# Reshaping a nanobody interface with an IS110 transposase

The target is an IS110 family transposase, possibly a single domain of it, from an unclassified Candidatus Cardinium: MKYIGIDIAKSSFVAACPQGEGYTTAIYTNDPDGIALFLAQLDKLFHHCVLEATGNYGALLVKMLLESEVSVSVVNPKQIKHFSRVMQYTTKTDKVDAKLIALYGSKMEPKPCTMPLESIQALNVNSGLSSPIRC

The starting binder is a 113-residue nanobody: QVQLQESGGGLVQAGGSLRLSCAASGNTEGVLKMGWYRQAPGKEREFVAAITRRGSTRYADSVKGRFTISRDNAKNTVYLQMNSLKPEDTAVYYCASLDNGYWGQGTQVTVSS

The site on the target is made mostly of loops, including Asp43 to Phe46, Glu69 and Val70, and the stretch from Lys111 to Met115. Ser71 lies on a strand, and Leu117 and Ile120 are helical. The binder meets this surface with its three CDR loops and with framework Phe47, which rests on target Phe46. Residues are numbered sequentially along each chain, with no antibody numbering scheme.

All structures, and all verdicts on whether binding rises, falls or holds, are computed rather than measured. Each variant is built on the baseline, meaning the best design so far, and compared with it. Changes always refer to binder residues.

## CDR2 and the target loop from Asp43 to Phe46

The binder is first changed by S56L, in CDR2, where Ser56 donates or accepts a hydrogen bond at target Lys44. The predicted result for binding is no net effect, and the baseline stays. Leucine only grazes Lys44, so the serine's hydrogen bond seems to be worth little.

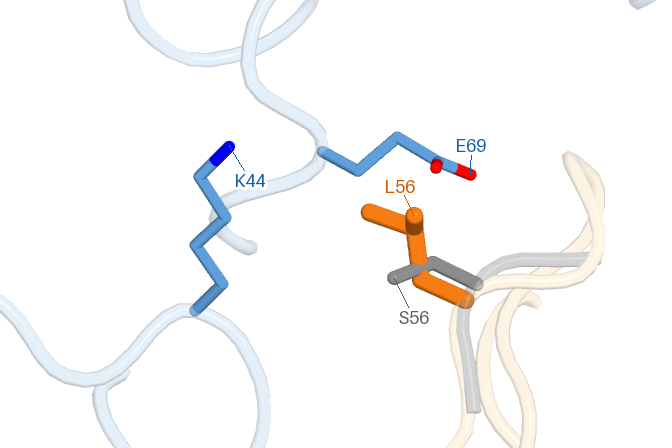
S56L beside target Lys44 and Glu69, with the old side chain gray, the new one orange and target residues blue. Each close-up shows one of several predicted models, with close polar atoms joined by dashes; only those that persist from model to model count as bonds in the text.

S56P replaces the same serine and its bond to target Lys44. If this change were made, binding would probably be severely compromised, and it is not kept. No reliable pose emerges. Since leucine gives up the bond harmlessly, the likelier problem is proline itself, which restricts the backbone and lacks an amide hydrogen.

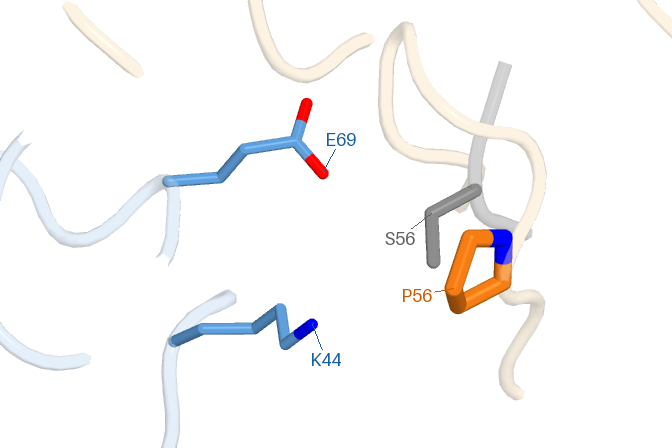
S56P with target Lys44 and Glu69.

G30F+A50R+R53W+R58K alters CDR1 and CDR2. Gly30 brushes target Pro112, and Arg53 lightly touches target Glu69, Met115 and Leu117. Ala50 and Arg58 both lie against target Leu45, and Arg58 forms a salt bridge with target Asp43. The combination is expected to weaken the complex greatly and is dropped. The binder cannot be placed with confidence. Arginine may be too large for the space Ala50 fills, but no single change can be blamed.

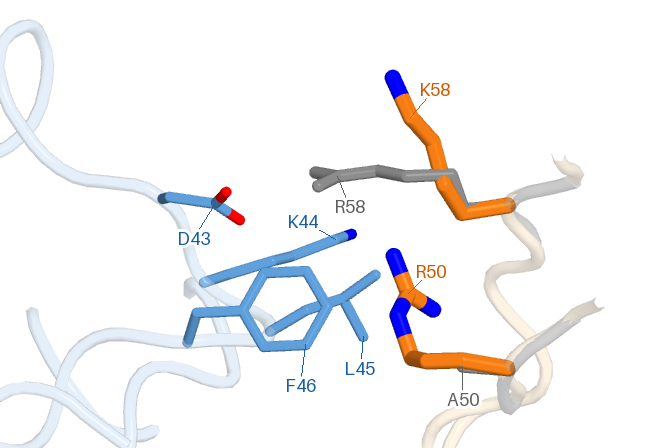
R58K and A50R overlaid on the baseline pose, with target Asp43, Lys44, Leu45 and Phe46.

R58M alters only the arginine that pairs with target Asp43 and leans on target Leu45. When it is introduced, the modelled complex is far weaker, so Arg58 stays. There is no dependable pose to inspect. Methionine offers a long nonpolar chain but no charge, which suggests that the salt bridge matters.

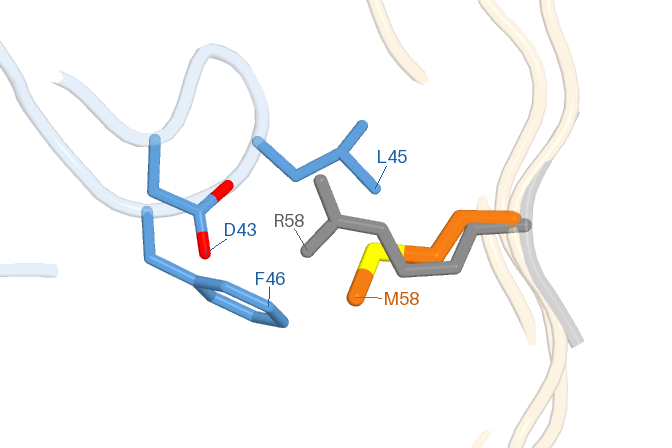
R58M with target Asp43, Leu45 and Phe46.

S56Y puts an aromatic ring in place of the serine bonded to target Lys44. In the prediction, this variant looks like a better binder and becomes the baseline. Tyr56 packs against target Lys44 and Leu45. Nearby, binder Arg53 gains contact with target Ile120, while binder Arg54 reaches target Leu123 and hydrogen-bonds to Asn124. The broad ring probably covers Leu45 and the hydrocarbon part of Lys44 in a way that leucine does not.

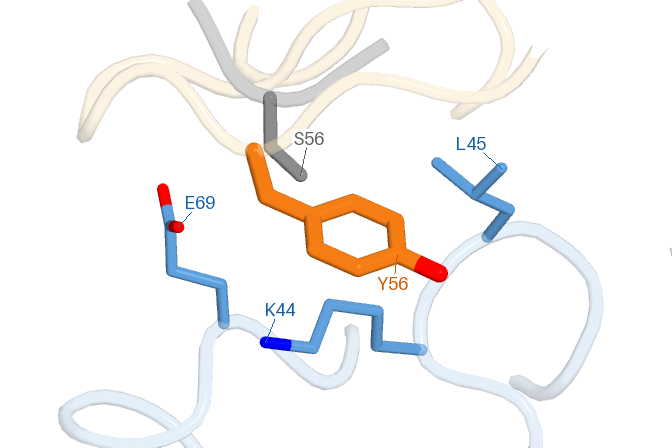
S56Y with target Lys44, Leu45 and Glu69.

## The central contacts around target Glu69 and Ser71

The binder is next changed by K33Q, in CDR1. Lys33 hydrogen-bonds to the backbone of target Lys44 and Glu69 and to target Ser71, and it lies along target Leu45. A large impairment of binding is predicted, and the change is discarded. No trustworthy pose is found. Glutamine is shorter and neutral, so it probably cannot tie these segments together as lysine's charged tip does.

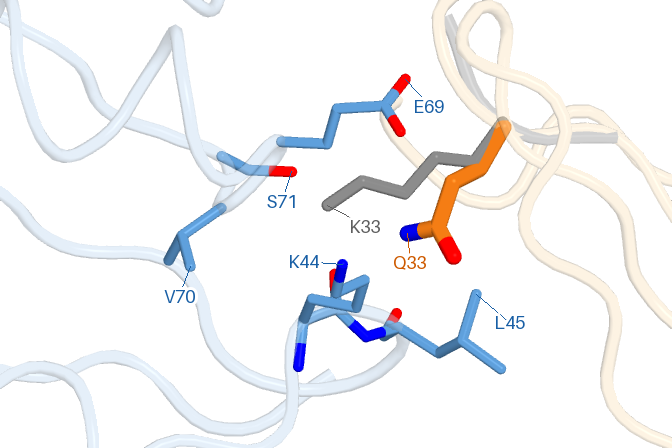
K33Q overlaid on the baseline pose, with target Lys44, Leu45, Glu69, Val70 and Ser71.

G30Y+K33Y+L98F+D99T spans CDR1 and CDR3. Besides Lys33 and its hydrogen bonds, it replaces Gly30, which skims target Pro112 and Thr114, Leu98, which rests on target Leu45, and Asp99, which hydrogen-bonds to target Ser71. With these changes, binding would probably be badly compromised, so the baseline stands. The pose is uncertain. Losing Lys33 could be enough, although the other changes may contribute.

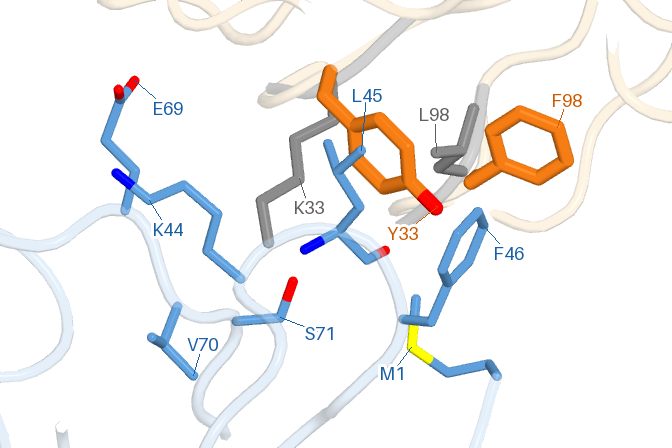
K33Y and L98F overlaid on the baseline pose, with target Met1, Lys44, Leu45, Phe46, Glu69, Val70 and Ser71.

Y56H substitutes a smaller, more polar ring for the tyrosine covering target Lys44 and Leu45. It is expected to weaken the complex, and tyrosine is retained. His56 hydrogen-bonds to target Lys44 and Glu69 but loses the packing, and binder Arg54 loses its contact with target Ile120. Broad surface coverage appears to be worth more here than added hydrogen bonds.

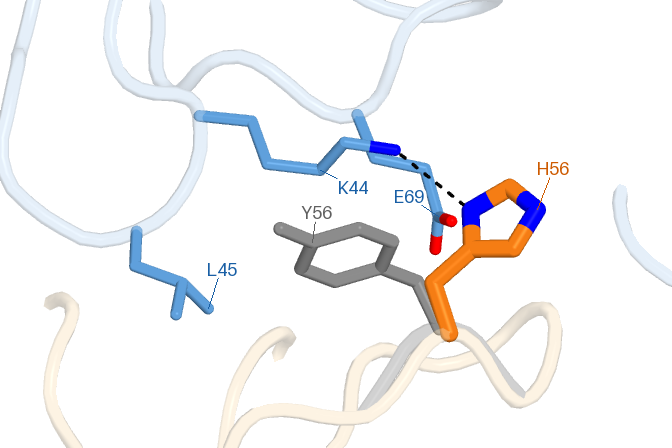
Y56H with target Lys44, Leu45 and Glu69.

## The tip of CDR2 and the target helix

R54A trims a side chain with a long reach. Arg54 hydrogen-bonds to the backbone of target Glu67 and to Asn124, and packs against target Glu69, Ile120, Leu123 and Asn124. Its own backbone also bonds to Glu69. When R54A is introduced, the predicted complex is tighter, and this variant becomes the baseline.

Ala54 keeps only the backbone bond and packing at target Glu69. Binder Leu32 regains contact with target Pro112, while binder Arg53 leaves target Ile120 and framework Asn73 leaves target Leu117. These contacts do not explain the gain. Possibly, holding a flexible arginine in place costs more than it returns.

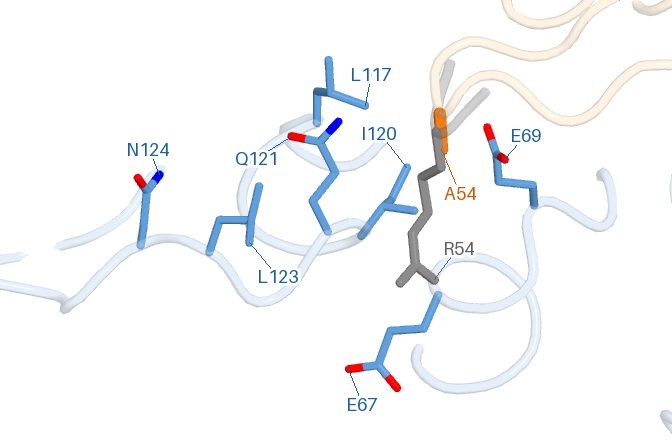
R54A with target Glu67, Glu69, Leu117, Ile120, Gln121, Leu123 and Asn124.

R53D reverses the neighboring charge. Arg53 now hydrogen-bonds through its backbone to target Glu69, bonds to the backbone of target Met115 and lies against target Leu117. The variant is predicted to be a much worse binder and is set aside. It has no convincing pose. A short acid would plausibly be repelled by Glu69 and make a poor partner for nonpolar Leu117.

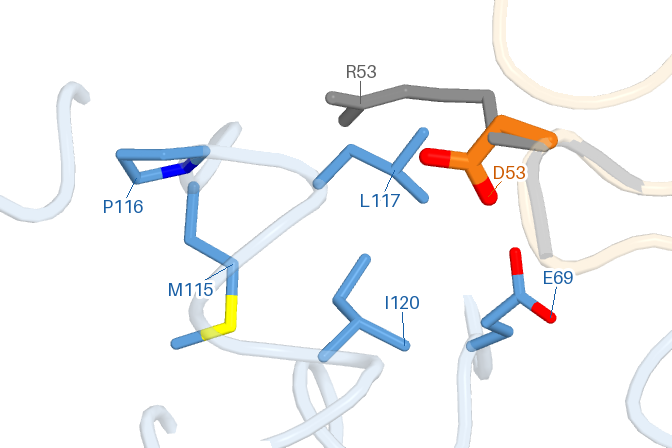
R53D overlaid on the baseline pose, with target Glu69, Met115, Pro116, Leu117 and Ile120.

The binder is then changed by R53Q+A54G+R58F+D99F. This affects Arg53 at target Glu69, Met115 and Leu117, Ala54 at target Glu69, Arg58 at target Asp43 and Leu45, and Asp99 at target Ser71. The computed effect is a severe impairment of binding, and nothing is carried forward. The binder's position is unresolved. Removing the Arg58 charge is one suspect, given R58M, but the effects cannot be separated.

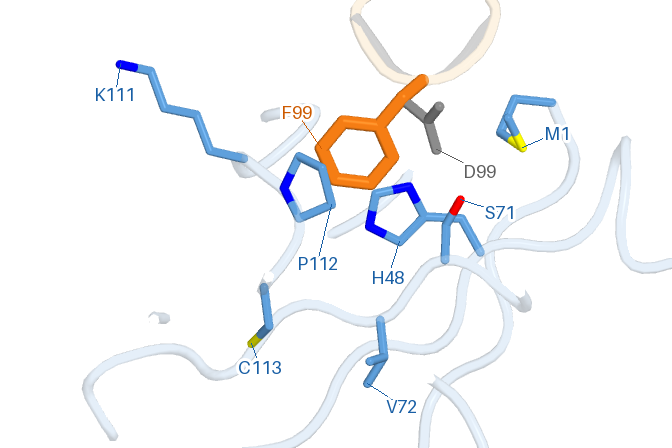
D99F overlaid on the baseline pose, with target Met1, His48, Ser71, Val72, Lys111, Pro112 and Cys113.

## Across the CDR loops

N27L+E29D+T52I+Y56L combines CDR1 and CDR2 changes. Asn27 just reaches target Lys111, and Glu29 forms a salt bridge with target Arg134. Thr52 packs against and hydrogen-bonds to target Glu69, and Tyr56 covers target Lys44 and Leu45. If these changes were made, binding would probably suffer greatly, so they are left behind. No firm pose results. The loss of the threonine hydroxyl and the tyrosine ring could both matter, though neither is isolated here.

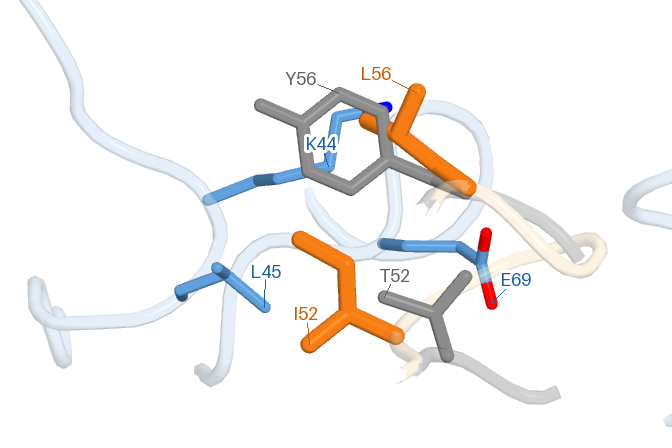
T52I and Y56L overlaid on the baseline pose, with target Lys44, Leu45 and Glu69.

L32R+R53L+D99E+N100D involves all three loops. Leu32 rests on target Pro112, Arg53 contacts target Glu69, Met115 and Leu117, and Asp99 bonds to target Ser71. Asn100 has no consistent partner. The combination is expected to strengthen the complex, and all four changes enter the baseline.

Arg32 packs against target Thr114 and hydrogen-bonds to the backbone of Met115, taking over a role of Arg53. Leu53 keeps the backbone bond to target Glu69 and gives Leu117 a nonpolar partner. The longer Glu99 still bonds to target Ser71 and also packs against Met1, Ser71 and Pro112. Asp100 makes no lasting contact, and binder Lys33 and Leu98 lose their packing on target Leu45 and Phe46, respectively. Several of these shifts could help, so the credit belongs to the set.

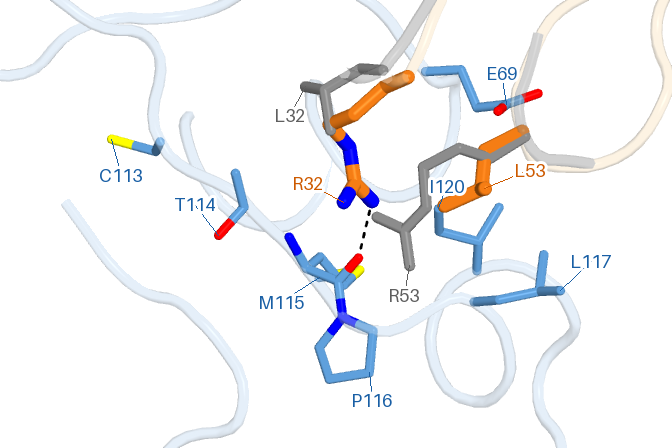
R53L and L32R with target Glu69, Cys113, Thr114, Met115, Pro116, Leu117 and Ile120.

T52Y enlarges the CDR2 threonine that sits against target Glu69 and hydrogen-bonds to it. When it is introduced, the modelled complex is much weaker, and Thr52 stays. No credible pose is obtained. Tyrosine also has a hydroxyl, but carries it much farther out, on a ring that probably does not fit.

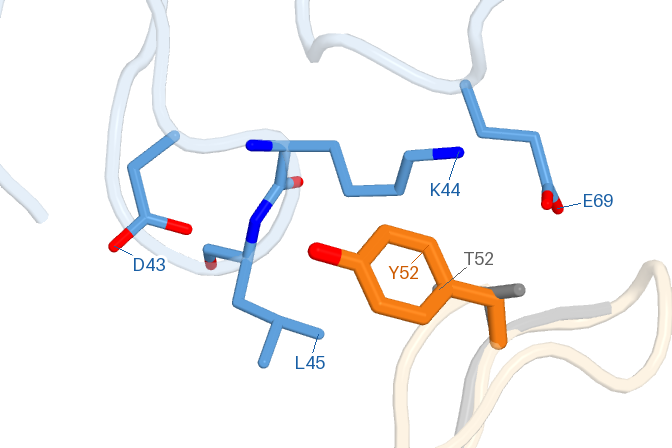
T52Y overlaid on the baseline pose, with target Asp43, Lys44, Leu45 and Glu69.

R32W replaces the CDR1 arginine that touches target Thr114 and bonds to the Met115 backbone. By prediction, this variant looks like a worse binder, and it is not adopted. Trp32 keeps the Thr114 contact but loses the hydrogen bond. Binder Glu99 gains a bond to target His48 and stops packing against Ser71. Bulk alone seems a poor substitute for arginine's reach to the target backbone.

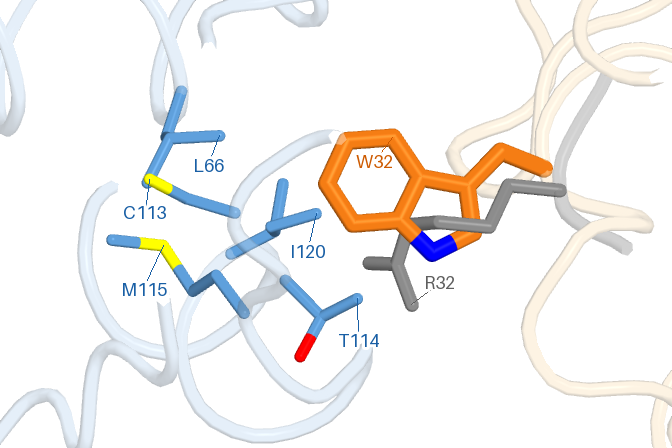
R32W with target Leu66, Cys113, Thr114, Met115 and Ile120.

The binder is changed by R58M again, now on the current baseline, where Arg58 still engages target Asp43 and Leu45. The predicted consequence is a large impairment of binding, and arginine is kept. This time a pose is available, in which Met58 stays on Leu45 but has no salt bridge. Binder Thr52 gains contact with Leu45, and binder Glu99 loses target Met1. With the nonpolar contact preserved, the missing charge is the likeliest cause.

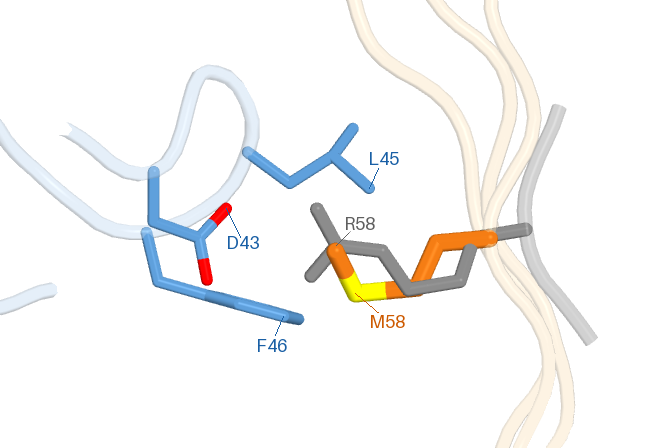
R58M with target Asp43, Leu45 and Phe46.

## The resulting interface

The best design carries L32R+R53L+R54A+S56Y+D99E+N100D. It is predicted to bind far better than the starting nanobody, with a confidently modelled interface.

Its sequence is: QVQLQESGGGLVQAGGSLRLSCAASGNTEGVRKMGWYRQAPGKEREFVAAITLAGYTRYADSVKGRFTISRDNAKNTVYLQMNSLKPEDTAVYYCASLEDGYWGQGTQVTVSS

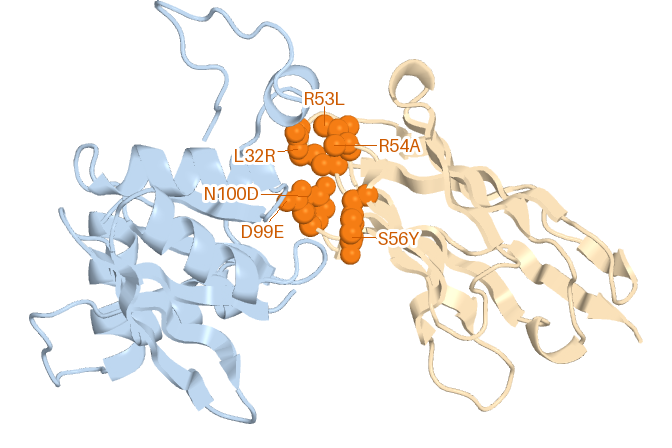
The whole final complex, with the target pale blue, the binder pale orange and side chains that differ from the start as orange spheres.

The predictions favor a binder that preserves its polar anchors: Lys33 reaching the backbone of target Lys44 and Glu69 as well as Ser71, Arg58 pairing with target Asp43, and a small hydroxyl-bearing Thr52 at target Glu69. Around these, they favor a broad aromatic ring at position 56 over target Lys44 and Leu45, and alanine over arginine at 54. Binder Ala50 and Phe47 cover target Leu45 and Phe46 throughout, though neither is varied alone.

On the other side of the site, the predictions favor Arg32 bonding to the target Met115 backbone, Leu53 against target Leu117, and Glu99 at target Ser71. These arrive together with Asp100, so their individual benefits remain uncertain.

They disfavor removing the positive charge at 33 or 58, a large ring at 52, an acid at 53, proline or histidine at 56, and tryptophan at 32. In these models, the target rewards well-placed charges and close packing more than sheer number of contacts.